# Reshaping a nanobody against a Paragonimus dynein light chain

The target was a dynein light chain from Paragonimus: MVTVDIRHTEMEDEMKTAAVDAATHASENFTTEKEMAAYIKSQFDKKFKPVWHCVAGRDFGSYVTHHGGHIIYFYIDDRAFLLFKTG

The starting binder was a 118-residue nanobody: QVQLQESGGGLVQAGGSLRLSCAASGTTISKYAMGWYRQAPGKERELVAGIYIKGIILYADSVKSRFTISRDNAKNTVYLQMNSLKPEDTAVYYCAAGKSLATEIEYWGQGTQVTVSS

The predicted pose of the binder on its target:
């Protein structure tokens, strides 16, 4: 069973749903975390205006400065995704 | 030609349940992420639930634990079981199919009305 576990977010429902959707699509269609992160960042720049950044991987820590309300950190199974906006 | 046909909408009292169905023709639903959107009067269409090709399921926070999406590939049909309905669930519900449910929807159904009275 594949599970989604949102660990931290400031996003409203629409943006949160879009983030999980983009990461789910990326997880199904790409094999490297770099490709997944690139896809997710690209979709968010298009839909919600730049500049977004995405990290995908396992066992990383993070601490970033971000635009208020524009951060989400979540897992799909054992892979973490950090997505946030600057600017 | 691909068609998505929703059914199962109607009028229900608050606290009640409805089951929506989306029958697909012209394609097989296993090729797509399948989802349900809703649009209340004066509001934007919002994704309510999705089920992805490899089985990942996504719910909007407002419906989590109350709604259940499922699919039956043999019947080429997607379902939305809606329990504990509230007046704010009143909307037209649309079935959607695509590569992505937020940005790459390829097909929409015509919609089915759900009205929840208090």
């Amino acid at each position: 069973m594949v599970t989604v576990d949102i660990r931290h977010t400031e996003m409203e429902d629409e943006m949160k749903t879009a983030a999980v959707d983009a990461a789910t699509h990326a997880s199904e269609n790409f094999t490297t975390e770099k490709e997944m992160a690139a896809y997710i960042k690209s979709q968010f720049d298009k839909k919600f205006k730049p500049v977004w950044h995405c990290v995908a991987g396992r066992d990383f820590g993070s601490y970033v400065t971000h635009h208020g309300g524009h951060i989400i950190y979540f897992y799909i199974d054992d892979r973490a995704f950090l997505l946030f906006k600057t600017g | 030609q691909v068609q998505l046909q929703e059914s199962g909408g109607g009028l229900v009292q608050a606290g009640g349940s409805l089951r929506l169905s989306c029958a697909a023709s012209g394609t097989t639903i296993s090729k797509y992420a399948m989802g349900w959107y809703r649009q209340a009067p004066g509001k934007e269409r919002e994704l309510v639930a999705g089920i992805y090709i490899k089985g990942i399921i996504l719910y909007a926070d407002s419906v989590k634990s109350r709604f259940t999406i499922s699919r039956d590939n043999a019947k080429n049909t997607v379902y939305l079981q809606m329990n504990s309905l509230k007046p704010e669930d009143t909307a037209v519900y649309y079935c959607a199919a695509g590569k992505s449910l937020a940005t790459e929807i390829e097909y929409w159904g015509q919609g089915t009305q759900v009205t929840v009275s208090s």

The site centred on the target helix carrying Thr17, Val20, Asp21, Thr24 and Glu28, beside the target's N-terminal segment. The binder's CDR2 reached from target Val2 across this helix, and both CDR2 and CDR3 hydrogen-bonded to target Asp21. Numbering is sequential along each chain and follows no antibody scheme. All structures and binding outcomes here were predicted by computation, not measured.

## Step 1: isoleucine 56 to threonine

Predicted binding with Thr56 improved greatly over the starting design. In CDR2, Ile56 had rested against target Val2 and Thr24. Threonine kept only the Thr24 contact, while binder Ile57 gained a main-chain hydrogen bond with target Val2. The smaller side chain may have let the backbones approach. This variant became the incumbent, the best design so far.

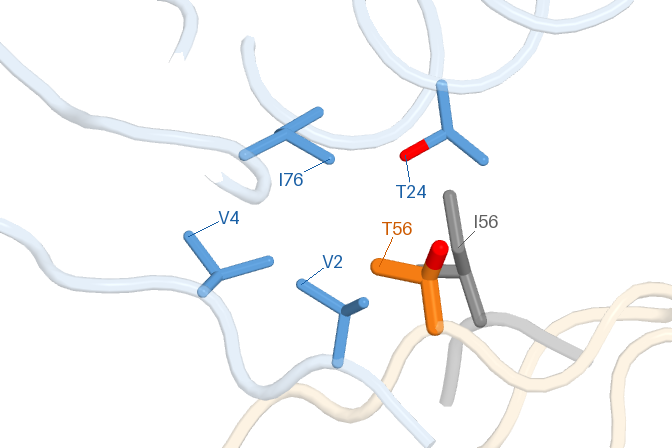
Isoleucine 56 to threonine near target Val2 and Thr24, with the old side chain gray, the new one orange and target residues blue. These views use one predicted model apiece and draw its polar contacts as dashes; some don't hold up in repeat predictions, and the text doesn't count them.

## Step 2: threonine 56 to leucine

With Leu56 on the binder, computed affinity fell far below the incumbent's. Threonine had leaned on target Thr24, but the variant could not be placed reliably. Leucine was perhaps too bulky here.

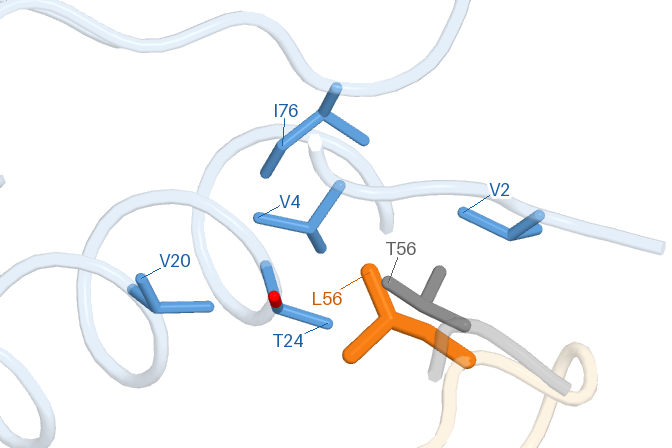
Threonine 56 to leucine near target Val2, Val20 and Thr24.

## Step 3: threonine 56 to tyrosine, leucine 58 to tyrosine, tyrosine 59 to threonine

Tyr56, Tyr58 and Thr59 together seemed to diminish modelled affinity sharply. The original CDR2 residues had covered target Thr3, Val4, Val20 and Thr24. No trustworthy complex emerged, and no single replacement could be blamed.

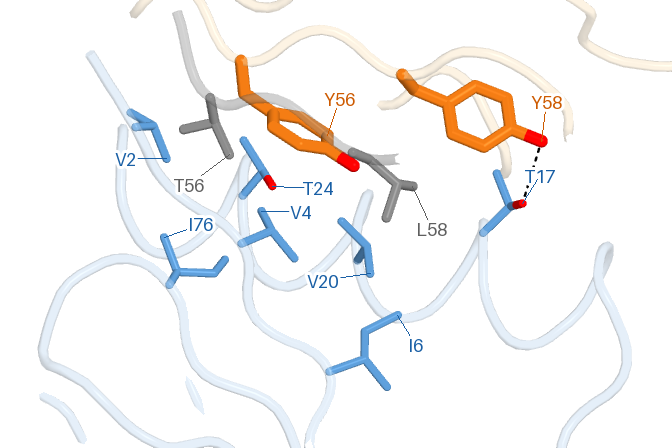
Threonine 56 and leucine 58, each to tyrosine, near target Val4, Val20 and Thr24.

## Step 4: tyrosine 52 to asparagine, isoleucine 57 to phenylalanine, serine 100 to histidine

With Asn52, Phe57 and His100, the target was predicted to be bound far worse than by the incumbent. Binder Tyr52 and Ser100 had hydrogen-bonded to target Asp21, and binder Ile57 had paired with the target's N-terminal backbone. The variant's placement was uncertain, possibly because both attachments were disturbed.

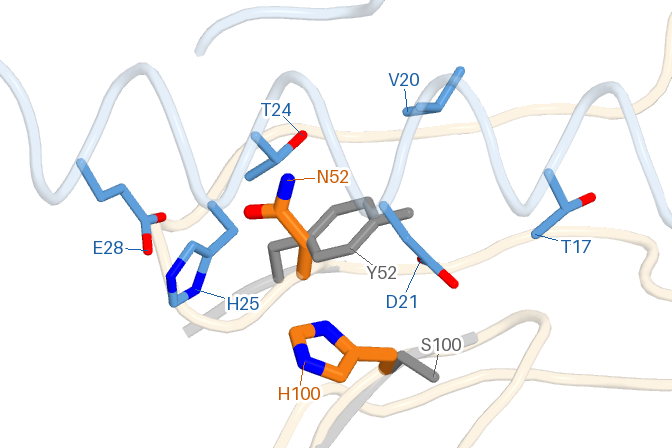
Tyrosine 52 to asparagine and serine 100 to histidine, overlaid on the earlier pose near target Asp21 and Thr24.

## Step 5: threonine 56 to tyrosine

With Tyr56 alone, the complex showed severely impaired predicted binding. The ring reached beyond target Thr24 to Val2, Glu28 and Ile76, yet binder Ile57 lost its main-chain bond to target Val2. The extra packing apparently did not make up for poorer backbone pairing, and Thr56 stayed.

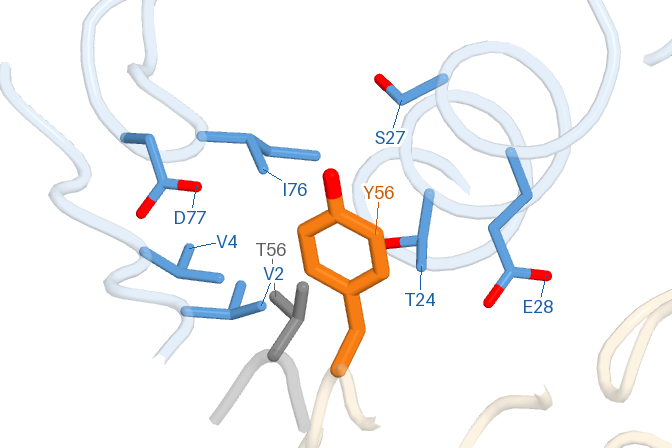
Threonine 56 to tyrosine among target Val2, Thr24, Glu28 and Ile76.

## Step 6: isoleucine 51 to tyrosine

Introduced into this binder, Tyr51 had little effect on predicted binding. Ile51 in CDR2 had only grazed target Met1, and tyrosine found no lasting partner, as befits a peripheral position. It was not kept.

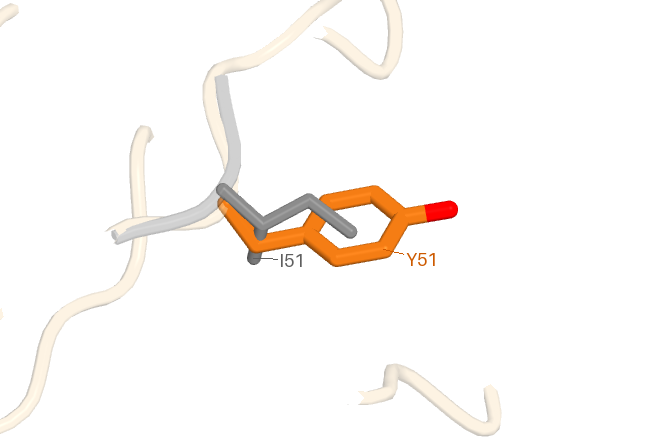
Isoleucine 51 to tyrosine, with the old binder overlaid on the new pose and no target residue near enough to draw.

## Step 7: serine 100 to threonine

Predicted binding with Thr100 improved. This CDR3 residue kept its hydrogen bond to target Asp21, while its packing moved from Asp21 to target His25, which binder Lys99 now also touched. Threonine retains serine's hydroxyl, and its extra methyl may have seated the loop better. The new incumbent carried Thr56 and Thr100.

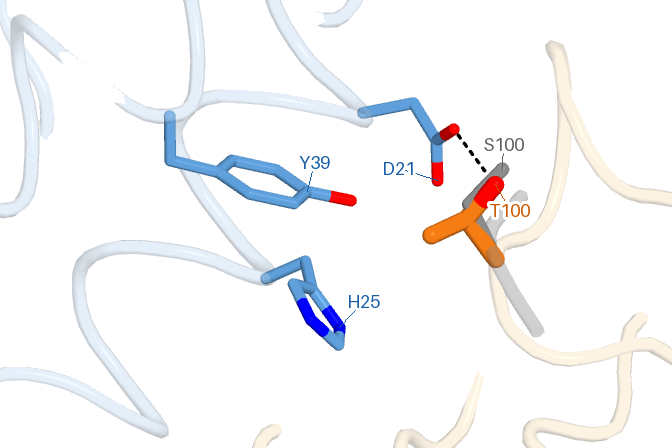
Serine 100 to threonine near target Asp21 and His25, with the old binder overlaid on the new pose.

## Step 8: tyrosine 52 to histidine, lysine 54 to tyrosine, leucine 58 to tyrosine

With His52, Tyr54 and Tyr58 on the binder, computed affinity dropped steeply from the incumbent's. The old CDR2 residues had followed the target helix from Val20 and Asp21 to Glu28. Without a dependable pose, the cause remained unresolved.

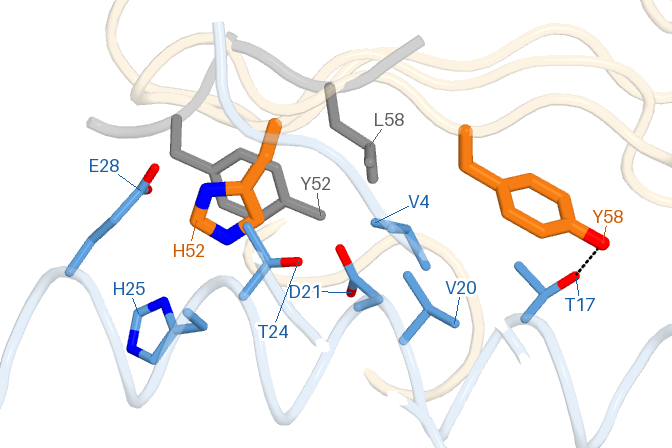
Tyrosine 52 to histidine and leucine 58 to tyrosine near target Val20, Asp21 and Thr24.

## Step 9: tyrosine 52 to leucine, threonine 100 to tyrosine, leucine 101 to tyrosine

Leu52, Tyr100 and Tyr101 appeared to weaken predicted affinity greatly. Each original residue had hydrogen-bonded to target Asp21, binder Leu101 through its backbone. No convincing pose was found; removing a donor and adding large rings plausibly spoiled the fit around that carboxylate.

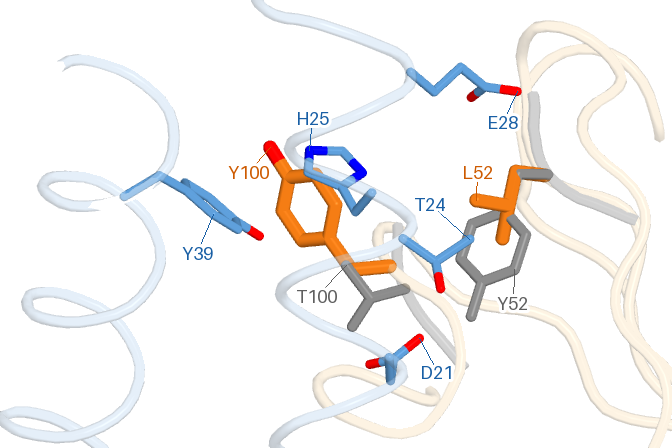
Tyrosine 52 to leucine and threonine 100 to tyrosine, overlaid on the earlier pose near target Asp21 and His25.

## Step 10: tyrosine 52 to arginine

Following the change to Arg52, the target was expected to be bound far less well than by the incumbent. Arginine replaced tyrosine's hydrogen bond to target Asp21 with a salt bridge, but gave up the contact with target His25. Binder residues 53 to 55 also lost the bonds from their backbone to target Glu28. Complementary charge seemed a poor substitute for the ring's shape.

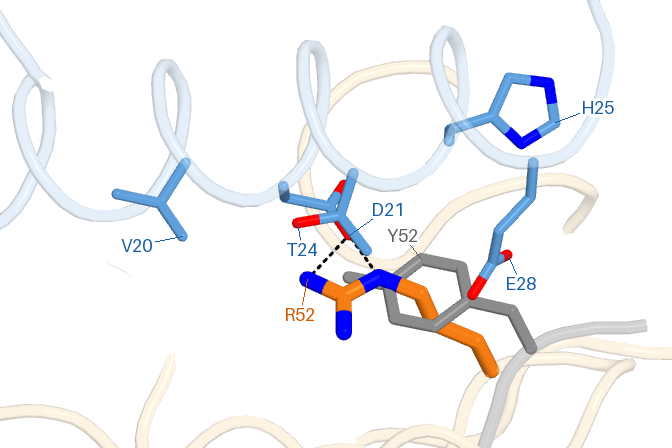
Tyrosine 52 to arginine near target Asp21, His25 and Glu28.

## Step 11: threonine 56 to isoleucine, isoleucine 57 to methionine, tyrosine 59 to proline

With Ile56, Met57 and Pro59, the complex showed much poorer modelled binding. In this incumbent, binder Thr56 had offered its hydroxyl to target Glu28, which isoleucine could not do. Backbone pairing with target Val2 survived. The missing hydroxyl or strain from proline could have contributed, but neither was isolated.

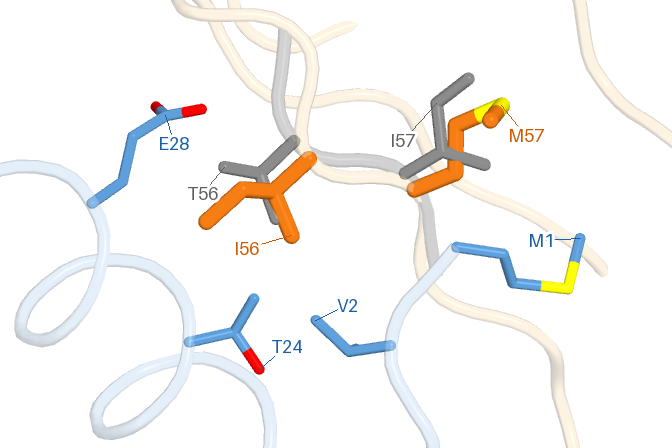
Threonine 56 to isoleucine and isoleucine 57 to methionine near target Met1, Val2 and Glu28.

## Step 12: alanine 102 to serine

Introduced alone, Ser102 strongly impaired predicted binding. Ala102 in CDR3 had nestled against target Thr17, Ala18 and Asp21. Serine kept the backbone bond to Asp21 but lost the Thr17 contact and added no hydrogen bond to the target. In this pose, its hydroxyl may have been buried without a partner.

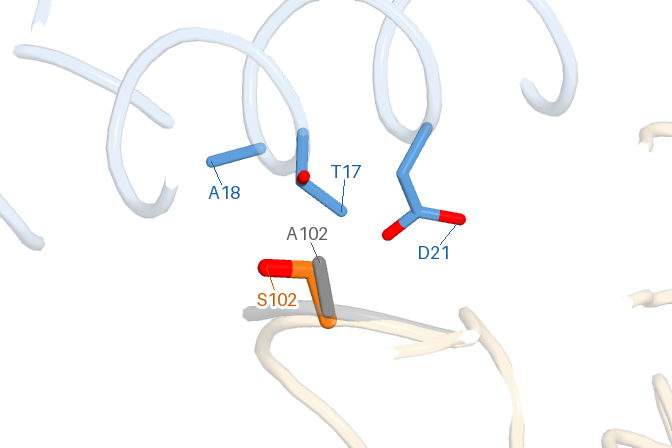
Alanine 102 to serine beside target Thr17, Ala18 and Asp21.

## Step 13: isoleucine 57 to threonine, lysine 99 to arginine, threonine 100 to serine

Predicted binding with Thr57, Arg99 and Ser100 worsened greatly. The pose shifted, and binder residue 57 lost its pairing with target Val2. Both CDR3 positions stopped packing against target His25, although the Arg99 backbone bonded to it. Reversing step 7 probably contributed.

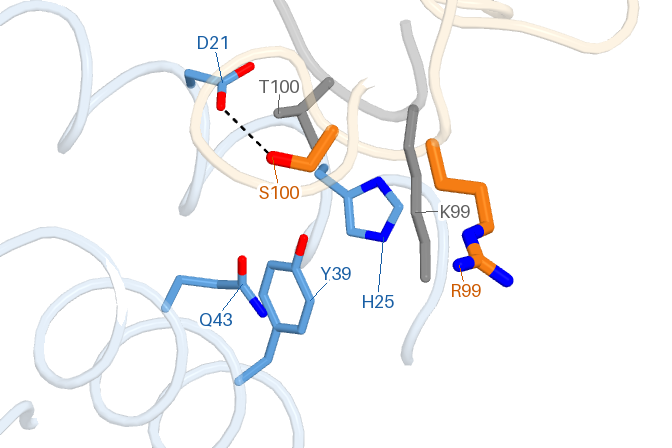
Threonine 100 to serine and lysine 99 to arginine near target Asp21 and His25.

## Step 14: isoleucine 57 to leucine, alanine 102 to serine, threonine 103 to serine

With Leu57, Ser102 and Ser103 on the binder, computed affinity rose above the incumbent's. The binder settled differently: Leu57 lay against target Met1 and Thr3, and its backbone pairing extended from target Val2 to include Val4. Binder Ser102 retained the contact with target Thr17 and added a side-chain bond to Asp21, while binder Ser103 largely withdrew from target Ala18 and Lys47.

The new pose may have given the Ser102 hydroxyl the partner it lacked in step 12, though the gain belonged to the combination. All three replacements were carried forward.

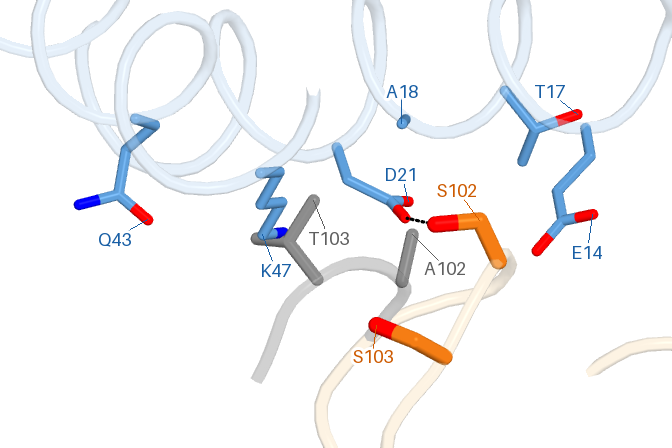
Alanine 102 and threonine 103, each to serine, near target Thr17, Ala18, Asp21 and Lys47.

## Step 15: threonine 56 to aspartate

Asp56 seemed to reduce predicted affinity severely. It exchanged threonine's contact with target Thr24 for a hydrogen bond to the target Val2 backbone. Stripping water from a carboxylate beside this partly nonpolar surface probably cost more than the bond returned.

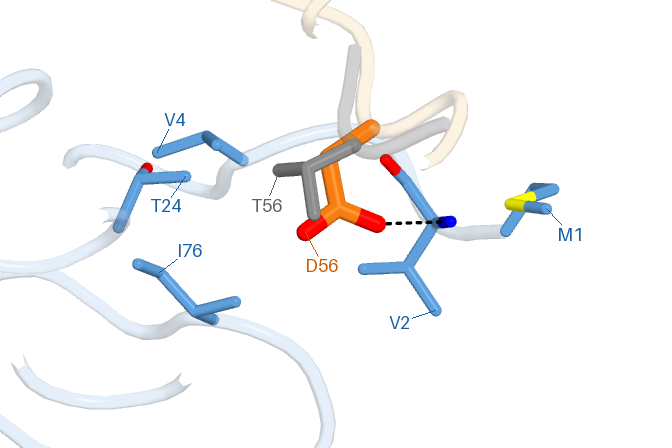
Threonine 56 to aspartate near target Val2, Val4, Thr24 and Ile76.

## Step 16: leucine 57 to isoleucine, threonine 100 to alanine, serine 102 to alanine

With Ile57, Ala100 and Ala102, the target was predicted to be held far more weakly than by the incumbent. The binder moved, and its residue 57 merely brushed target Val2. The alanines removed the hydroxyls that had bonded to target Asp21. The CDR2 and CDR3 losses could not be weighed separately.

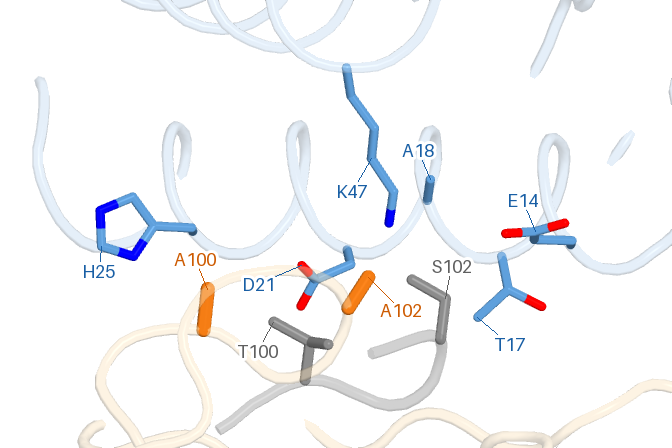
Serine 102 and threonine 100, each to alanine, near target Ala18, Asp21 and His25.

## Step 17: leucine 57 to glutamate, threonine 100 to histidine, serine 102 to leucine

With Glu57, His100 and Leu102, the complex showed greatly impaired predicted binding. Its geometry could not be established. A charge replaced the leucine beside target Met1 and Thr3, and larger groups replaced the small donors to target Asp21; either change might have been disruptive.

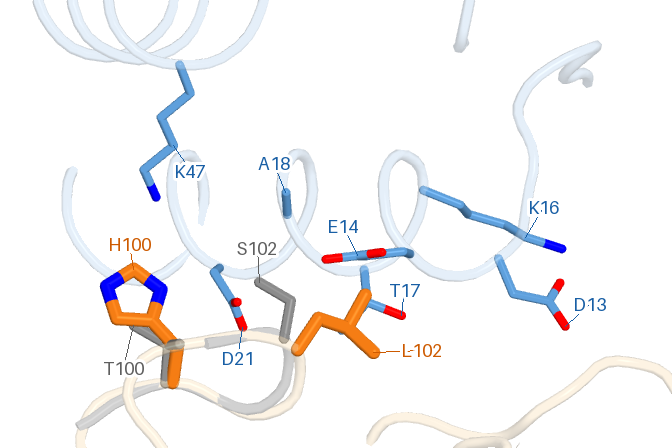
Serine 102 to leucine and threonine 100 to histidine, overlaid on the earlier pose near target Thr17, Ala18 and Asp21.

## The final design and what the target wants

The best design overall came from step 14: QVQLQESGGGLVQAGGSLRLSCAASGTTISKYAMGWYRQAPGKERELVAGIYIKGTLLYADSVKSRFTISRDNAKNTVYLQMNSLKPEDTAVYYCAAGKTLSSEIEYWGQGTQVTVSS

It differed from the start at Thr56, Leu57, Thr100, Ser102 and Ser103. Its interface was modelled with confidence, and its predicted binding was far better than the starting nanobody's.

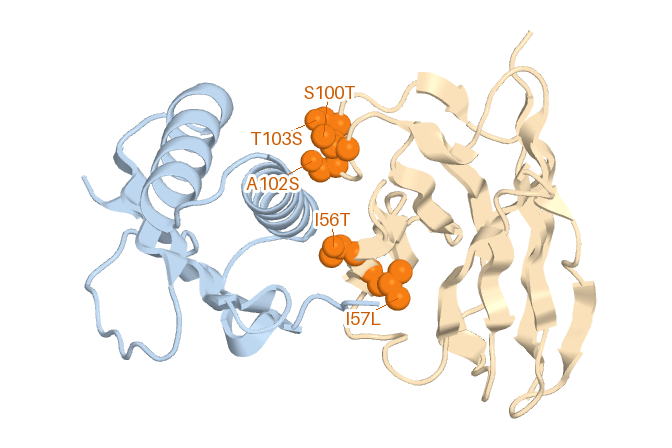
The final complex, with the target pale blue, the binder pale orange and side chains that differ from the start as orange spheres.

The predictions favored a binder that surrounded target Asp21 with hydroxyls, from Tyr52, Thr100 and Ser102, supported by the CDR3 backbone. Serine at 102 was favored only alongside Leu57 and Ser103; without them, alanine did much better. They also favored pairing with the target's N-terminal backbone through a hydrophobic residue at binder position 57, flanked by the small, uncharged Thr56 against target Thr24 and by Leu58 against target Val4 and Val20.

The predictions argued against larger side chains or aspartate at binder position 56 and against arginine at 52. Bulky residues at 58 and at 100 to 102 also fared badly, though they were tried only in combinations. Extra packing or a new salt bridge brought no predicted benefit when neighbouring backbone hydrogen bonds were lost.